Researcher: The target is a stress-response A/B barrel domain-containing protein from Pleosporomycetidae, and the binder is an antibody Fv.

Target sequence: MPQIQRLTLFKIPDAADLDQALAAYAKLEANNQKDGKPYILQMKAYKLHEDERSQGYTLAARTVFASLDDMKYYDNDCPAHGELKATVKPLIKGGPPLVLYMDF

Starting design: VH: QVQLQQSGPELVKPGASVKISCKASGYTSTSFYMNWVKQRPGQGLEWIGRIFLAKGYTNYSEKFKGKATLTADKSSSTAYMHLSSLTSVDSAVYFCAREIFAENIIDIMDYWGQGTSVTVSS VL: DILLTQSPAILSVSPGERVSLSCRASQSVYSDLHWYQQRTNGSPRPLIKYASTLVSGIPSRFSGSGSGTDFTLNINSVESEDIADYFCQQDSGFHDTFGAGTKLELK

Structure prediction before any mutation:
Amino acid sequence: MPQIQRLTLFKIPDAADLDQALAAYAKLEANNQKDGKPYILQMKAYKLHEDERSQGYTLAARTVFASLDDMKYYDNDCPAHGELKATVKPLIKGGPPLVLYMDF
Amino acid sequence: QVQLQQSGPELVKPGASVKISCKASGYTSTSFYMNWVKQRPGQGLEWIGRIFLAKGYTNYSEKFKGKATLTADKSSSTAYMHLSSLTSVDSAVYFCAREIFAENIIDIMDYWGQGTSVTVSS
Amino acid sequence: DILLTQSPAILSVSPGERVSLSCRASQSVYSDLHWYQQRTNGSPRPLIKYASTLVSGIPSRFSGSGSGTDFTLNINSVESEDIADYFCQQDSGFHDTFGAGTKLELK
């Protein structure tokens, strides 16, 4: 079964807020669990270079899951992802995150 | 379909406290904020604060710090608002409103409860 | 806190007219400005999110525009069911705020 690669793009205009979002992703990497075990196969967040073609997005996060079920758990039930969402929500300006995912 | 069911009307005396509940059904995730909004008769909407059901994180309007305390019971998908030291200016309808984070999307207050009327009278 | 000023306070119109409701923010809210409708004795419901995105299930006669500090809600042909109060709300600042509302009524 194919793994799922996911890209999540954020509009976070403040530089200090970008650092805070990067730190939140580091906590997600350390703390993600499903049934007591880490389940996110790969996870990294990146500051984006400034470019008008980026349409105001400033941060990209890449997460890889073993299945669609694991991605649904990530969105709906994962406590570590819930913590990340709560940390990042006030930092986002000008629209919601863009979420893209594909077979990997 | 999502429904937010609030507790019934409250008639209380000045100085009393009240606890209003808001139960979310039709959605099994607790990965959402419950917002609370005040509306006095014939007046507009005032944001009180929000609570993240899964973890209990809160954010309060400065005006309502010390007046409102938000809690949640994630096992029953129920949010609570405690209002203390009630006076006549606290007489209002209080709404709960869901703000969902499903699929890593931050969205608006999409579903609202029916409102809970609180009347403070001598 | 970010102040949202809505104008006019009351707007009286005939059916079929085009209306525009204004919301001005005291500082930039980017596009994090949302519009809600509240009918008499009803709960608010969202109409427009992020300044211009129509909420699923809302009639296409509603539209929104603006960014930064100046925002507009349009109803291109008012119907009797549109009689309601309309509120703007921002979630860009540390705390959310609402405008005082515009009451839409029929002549």

Where is the site?

Modeller: It mainly covers a helical stretch from target K72 to P90 and the following loop, I92 to P97. Numbering is sequential along each chain rather than by an antibody scheme. All structures and binding changes here are computed predictions, not measurements.

Researcher: Is binding diminished by heavy-chain T30→I/I106→V with light-chain Y30→S/Y50→W?

Modeller: Yes, predicted binding is greatly diminished, so the starting design remains the parent, our best so far. In it, light-chain Y30 rests against target P13 and K93, and light-chain Y50 against target G95 and P96. Both heavy-chain residues only graze the target. The candidate cannot be placed reliably, so its contacts cannot show which edit is responsible.

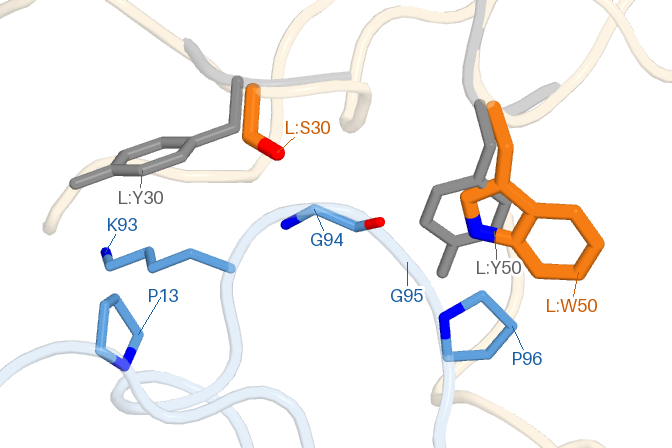
Light-chain Y50→W/Y30→S is overlaid on the parent's pose near target P13 and K93 to P96, with old side chains gray, new ones orange and target residues blue. In every panel, a dashed line is a polar contact in that particular model; the text goes by what most predictions agree on, which may be fewer bonds.

Researcher: Does heavy-chain D107→W with light-chain D91→F make the binder stick better?

Modeller: Yes, predicted binding improves, and both edits enter the parent. Heavy-chain D107 has no stable contact, whereas tryptophan lies against target K85 and K89, plausibly because its broad ring suits their long hydrocarbon stems. Light-chain position 91 gives up a faint contact with target K89. The pose shifts, with heavy-chain Y33 gaining a hydrogen bond and heavy-chain S29 and S31 losing theirs, so neither edit earns sole credit.

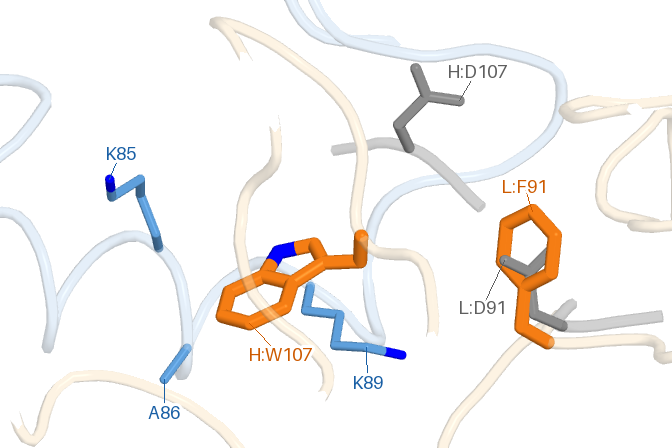
Heavy-chain D107→W and light-chain D91→F appear with target K85, A86 and K89.

Researcher: Heavy-chain F101→E with light-chain F94→K would impair recognition. True?

Modeller: True, modelled recognition is impaired, and the parent stays. The glutamate forms a salt bridge with target K85 but lacks the old ring's contact with target P97. The lysine loses the packing against target P90, and heavy-chain Y33 loses contacts too. Lost packing may outweigh the new charge pair, though the edits cannot be separated.

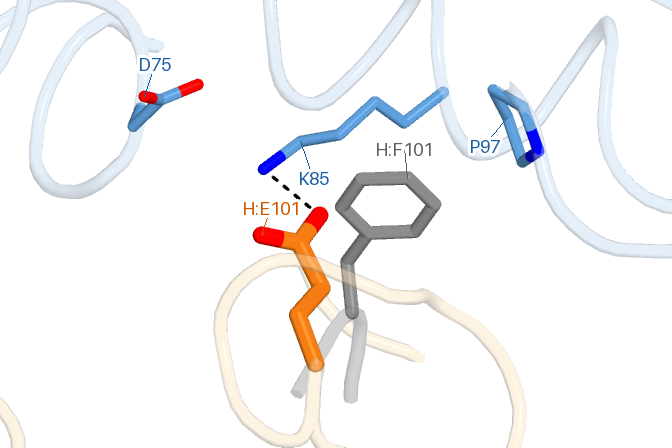
Heavy-chain F101→E appears with target D75, K85 and P97.

Researcher: If we introduce heavy-chain I105→L, should the binder improve?

Modeller: No, expect no meaningful change, and the edit is not kept. Isoleucine only brushes target P96 and P97, and leucine makes no lasting contact, so little seems at stake. A new backbone hydrogen bond from heavy-chain F101 to target K85 brings no evident benefit.

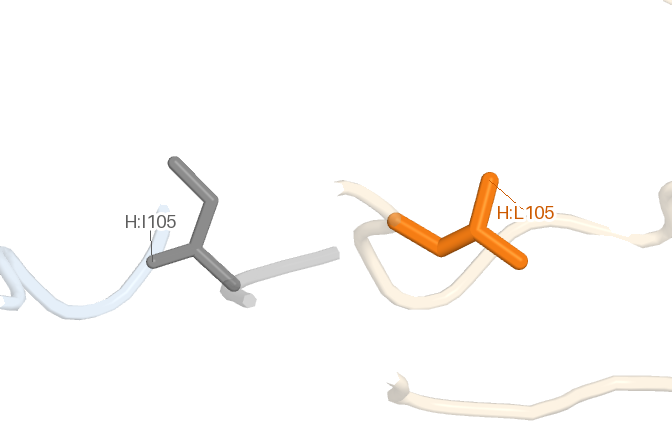
Heavy-chain I105→L is shown with the parent overlaid on the new pose.

Researcher: Tell me whether heavy-chain W107→Q binds better or worse than the parent.

Modeller: Far worse in the prediction, so tryptophan stays. Glutamine leaves target K85 and K89 and merely skims target P96 and P97, while neighbouring contacts rearrange. This single edit suggests that a smaller, polar side chain cannot replace the ring's packing surface.

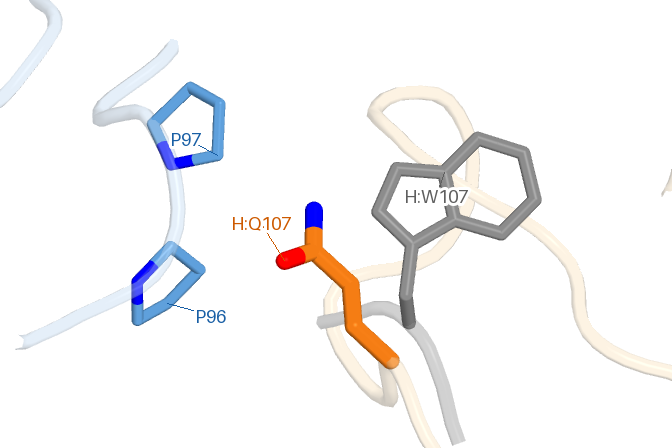
Heavy-chain W107→Q appears near target P96 and P97, with the parent overlaid on the new pose.

Researcher: Is binding diminished by heavy-chain A54→L/I100→Y/F101→E with light-chain S92→I?

Modeller: No, predicted binding is enhanced, and all four edits carry forward. Heavy-chain L54 reaches target D77 and heavy-chain Y100 grazes target N76, where neither predecessor holds a contact. Heavy-chain E101 trades the ring's packing for a salt bridge and packing with target K89, plus a backbone hydrogen bond to target K85. Light-chain I92 settles against target K93, which serine hardly reaches.

The pose shifts, restoring hydrogen bonds from heavy-chain S29 and S31 while heavy-chain Y33 loses contacts. The same glutamate features in an earlier losing candidate, so its value may depend on the accompanying edits.

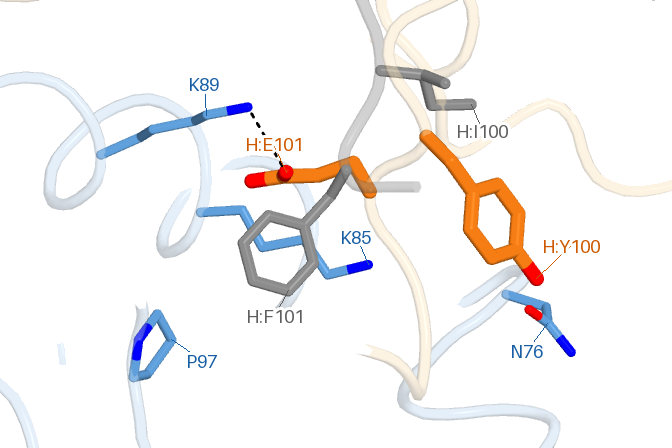
Heavy-chain F101→E/I100→Y appears with target N76, K85, K89 and P97.

Researcher: Heavy-chain S29→D/W107→I would impair recognition. True?

Modeller: True, predicted recognition is severely impaired, and neither edit is kept. Aspartate loses serine's hydrogen bond to the target N76 backbone, perhaps repelled by that acidic region. Tryptophan spans target K89, I92, P96 and P97 in this parent, while isoleucine reaches only the lysine. Either loss could matter.

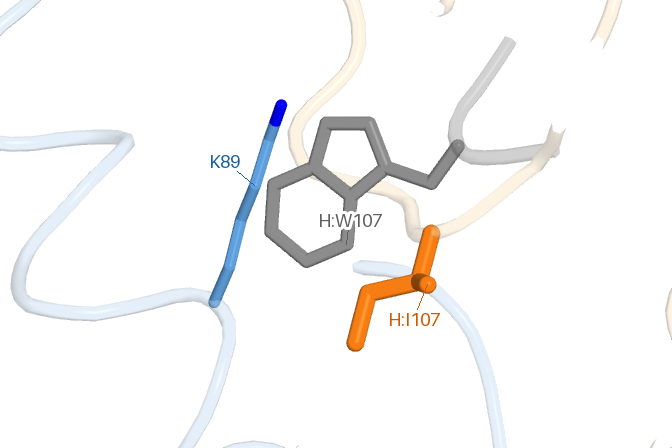
Heavy-chain W107→I appears beside target K89, with the parent overlaid on the new pose.

Researcher: Should we expect improvement from heavy-chain L54→F/Y100→T with light-chain Y50→N/I92→A?

Modeller: No, expect a steep decline, so the parent stands. The edits replace heavy-chain L54 against target D77, light-chain Y50 against target G95 and P96, and light-chain I92 against target K93, as well as the marginal heavy-chain Y100. With no trustworthy pose for the candidate, the cause stays open.

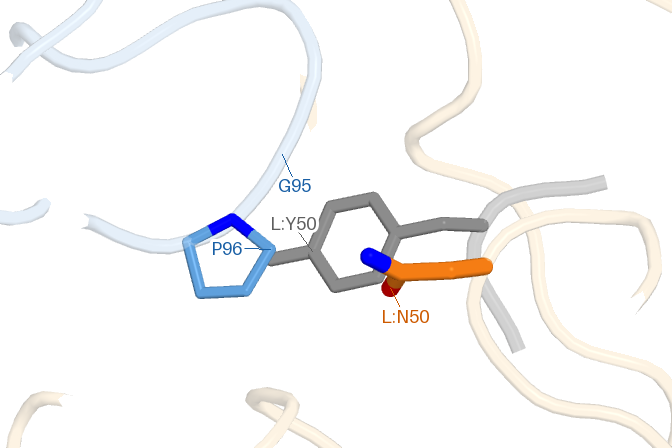
Light-chain Y50→N appears with target G95 and P96.

Researcher: Does heavy-chain Y27→D leave binding better or worse?

Modeller: Worse, as modelled, so tyrosine stays. Neither residue holds a stable contact with the target, and the contacts do not explain the decline.

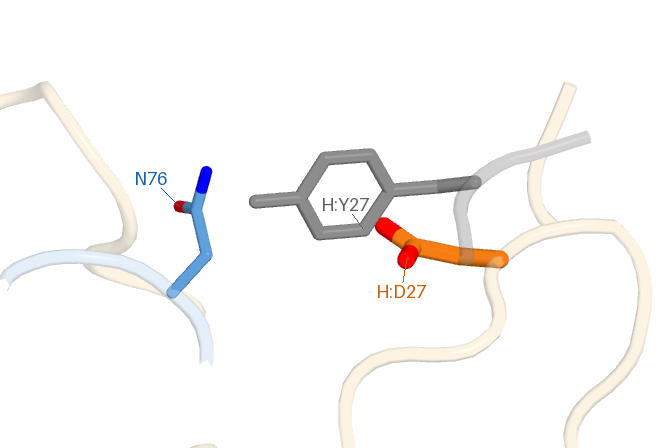
Heavy-chain Y27→D appears with target N76.

Researcher: Is binding diminished in the heavy-chain K55→M candidate?

Modeller: No, computed binding is enhanced, and this becomes the parent. Methionine keeps lysine's packing against target P79 and G82 and adds target E83. Heavy-chain S29 and E103 also gain hydrogen bonds to target N76. The lysine makes no salt bridge despite the nearby acid, so a flexible nonpolar chain may fit this helix surface better.

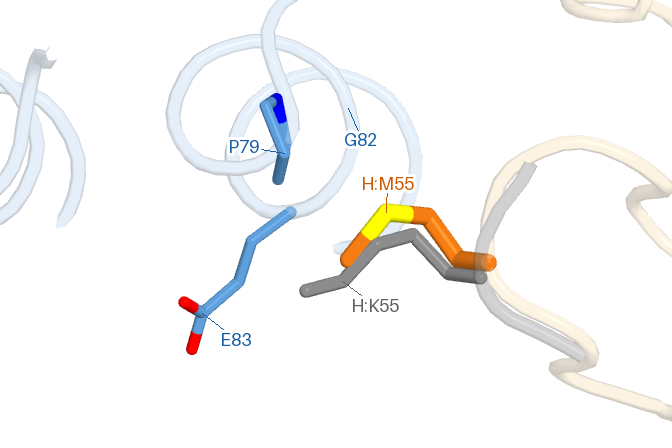
Heavy-chain K55→M appears with target P79, G82 and E83.

Researcher: Does heavy-chain F52→M/E101→G/E103→M with light-chain Y30→H make it stick better?

Modeller: No, predicted binding worsens, and the edits are dropped. Heavy-chain G101 loses glutamate's links to target K85 and K89, and heavy-chain M52 keeps target G82 but loses K85. Heavy-chain M103 exchanges a hydrogen bond to target N76 for packing against target M71. Light-chain H30 retains target K93 but not P13 or G94. The cost may be spread across these losses.

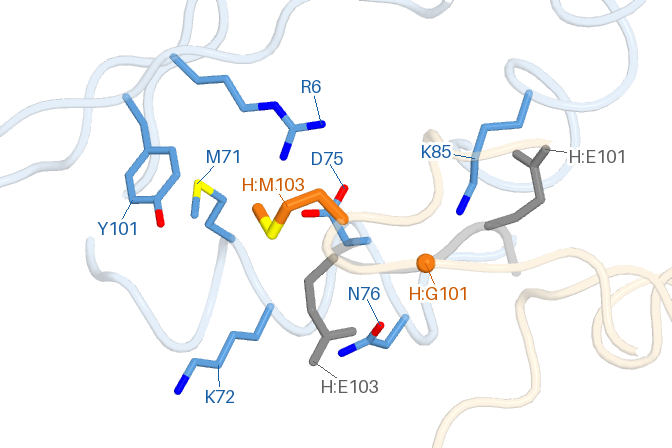
Heavy-chain E103→M/E101→G appears with target residues including M71, D75, N76 and K85.

Researcher: Heavy-chain S31→G/Y33→T with light-chain Y50→S/F94→G would impair recognition. True?

Modeller: True, and the predicted loss is large, so the parent is unchanged. Glycine at heavy-chain 31 loses hydrogen bonds to target K85 and the target D75 backbone, and heavy-chain 33 loses already faint contacts. Light-chain S50 and G94 scarcely reach target P96 and P90, respectively, where the old rings pack. Every edit shrinks a side chain, probably thinning the interface in several places.

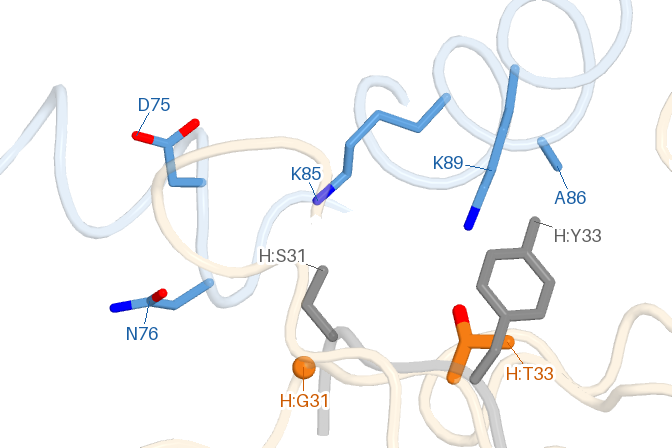
Heavy-chain S31→G/Y33→T appears with target D75, N76, K85, A86 and K89.

Researcher: If we introduce light-chain Y30→W/F94→V, should the binder improve?

Modeller: No, expect about the same binding, and the parent stays. Tryptophan covers target P13, K93 and G94 as tyrosine does, suggesting that either large ring serves. Valine keeps target P90 but loses K89. Heavy-chain E101 also loses its salt bridge to that lysine, without an evident net cost.

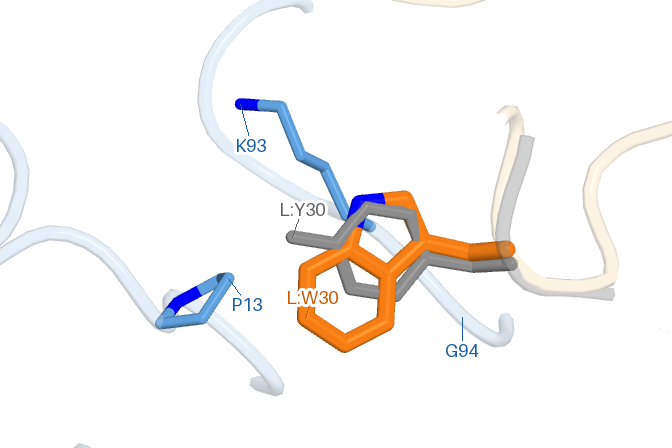
Light-chain Y30→W appears with target P13, K93 and G94.

Researcher: Tell me whether heavy-chain Y57→D binds better or worse.

Modeller: Worse, by prediction, so it is set aside. Tyrosine lies against target E83 and A86, while aspartate only brushes the alanine. Lost ring packing is a likely cause, and placing an acid near target E83 may add repulsion.

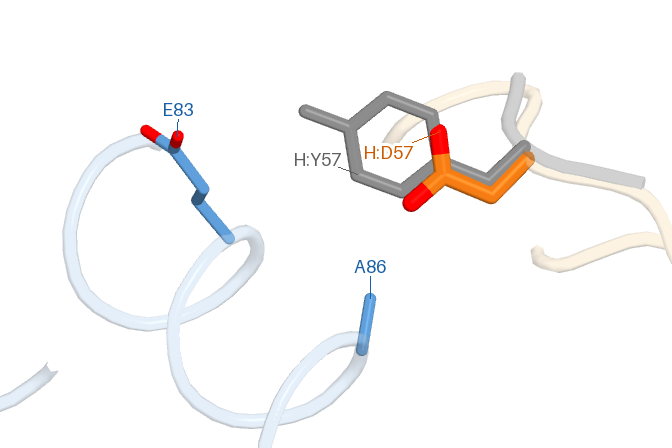
Heavy-chain Y57→D appears with target E83 and A86.

Researcher: Is binding diminished by heavy-chain Y27→P/Y100→F with light-chain Y50→W/I92→F?

Modeller: Yes, modelled binding falls sharply, and nothing carries forward. Local contacts explain little: light-chain W50 keeps target G95 and P96 and adds G94, light-chain F92 still meets target K93, and the heavy-chain positions have almost no contact to lose. Elsewhere, heavy-chain M55, E101 and W107 each lose a contact, and heavy-chain R50 nears the like-charged target K89. Bulkier rings or the proline might disturb the overall fit.

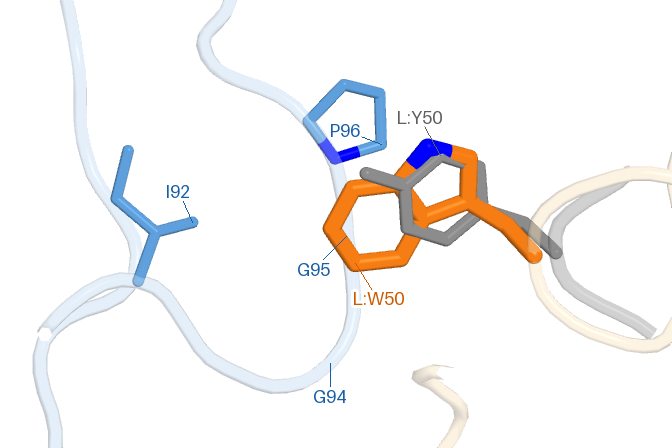
Light-chain Y50→W appears with target I92, G94, G95 and P96.

Researcher: Does heavy-chain E101→L make the binder stick better?

Modeller: No, predicted binding is worse, so glutamate stays. Leucine still lies against target K89 but loses the salt bridge and the backbone hydrogen bond to target K85. Heavy-chain E103 switches from target N76 to R6 and H81, and heavy-chain L54 leaves target D77. Since an earlier candidate loses the same bridge without declining, these wider changes may contribute.

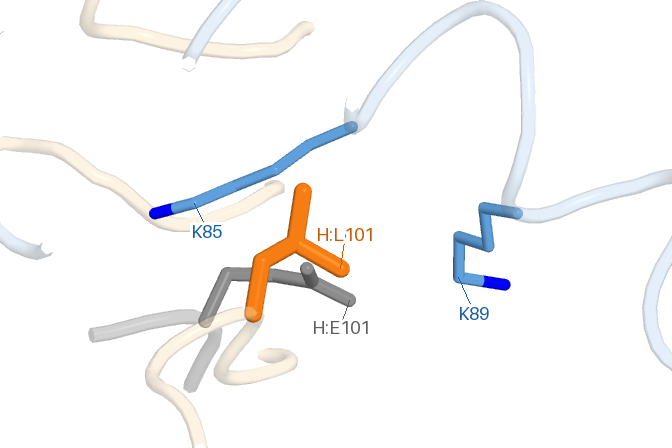
Heavy-chain E101→L appears with target K85 and K89.

Researcher: Which design is best overall?

Modeller: The current parent, with heavy-chain A54→L/K55→M/I100→Y/F101→E/D107→W and light-chain D91→F/S92→I. It is predicted to bind far better than the start, with a confidently modelled interface.

Final design: VH: QVQLQQSGPELVKPGASVKISCKASGYTSTSFYMNWVKQRPGQGLEWIGRIFLLMGYTNYSEKFKGKATLTADKSSSTAYMHLSSLTSVDSAVYFCAREYEAENIIWIMDYWGQGTSVTVSS VL: DILLTQSPAILSVSPGERVSLSCRASQSVYSDLHWYQQRTNGSPRPLIKYASTLVSGIPSRFSGSGSGTDFTLNINSVESEDIADYFCQQFIGFHDTFGAGTKLELK

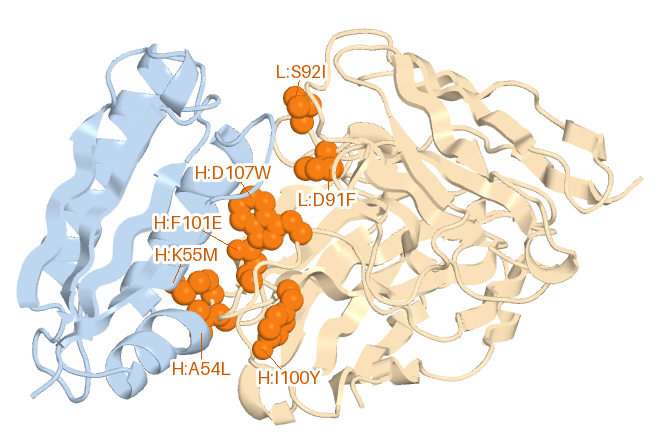
The whole final complex shows the target in pale blue, the binder in pale orange and side chains that differ from the start as orange spheres.

Researcher: What does this target want from a binder?

Modeller: The predictions favor a large aromatic at heavy-chain 107, spanning target K89, I92, P96 and P97, and glutamate at heavy-chain 101, joining heavy-chain E99 at target K89. Along target P79 to A86, they favor methionine over lysine at heavy-chain 55 and tyrosine over aspartate at heavy-chain 57. Single edits support these four choices.

Less directly, they favor serines at heavy-chain 29 and 31 for hydrogen bonds around target D75, N76 and K85. On the target loop from K93 to P96, they favor a large ring at light-chain 30, tyrosine at light-chain 50 and isoleucine at light-chain 92, with the unedited light-chain S31 and D32 bonding to its backbone.

They argue against shrinking heavy-chain W107, stripping several contact side chains at once, or placing aspartate at heavy-chain 27 or 57. Replacing light-chain Y50 also looks risky: every such candidate has far worse predicted binding, although always alongside other edits.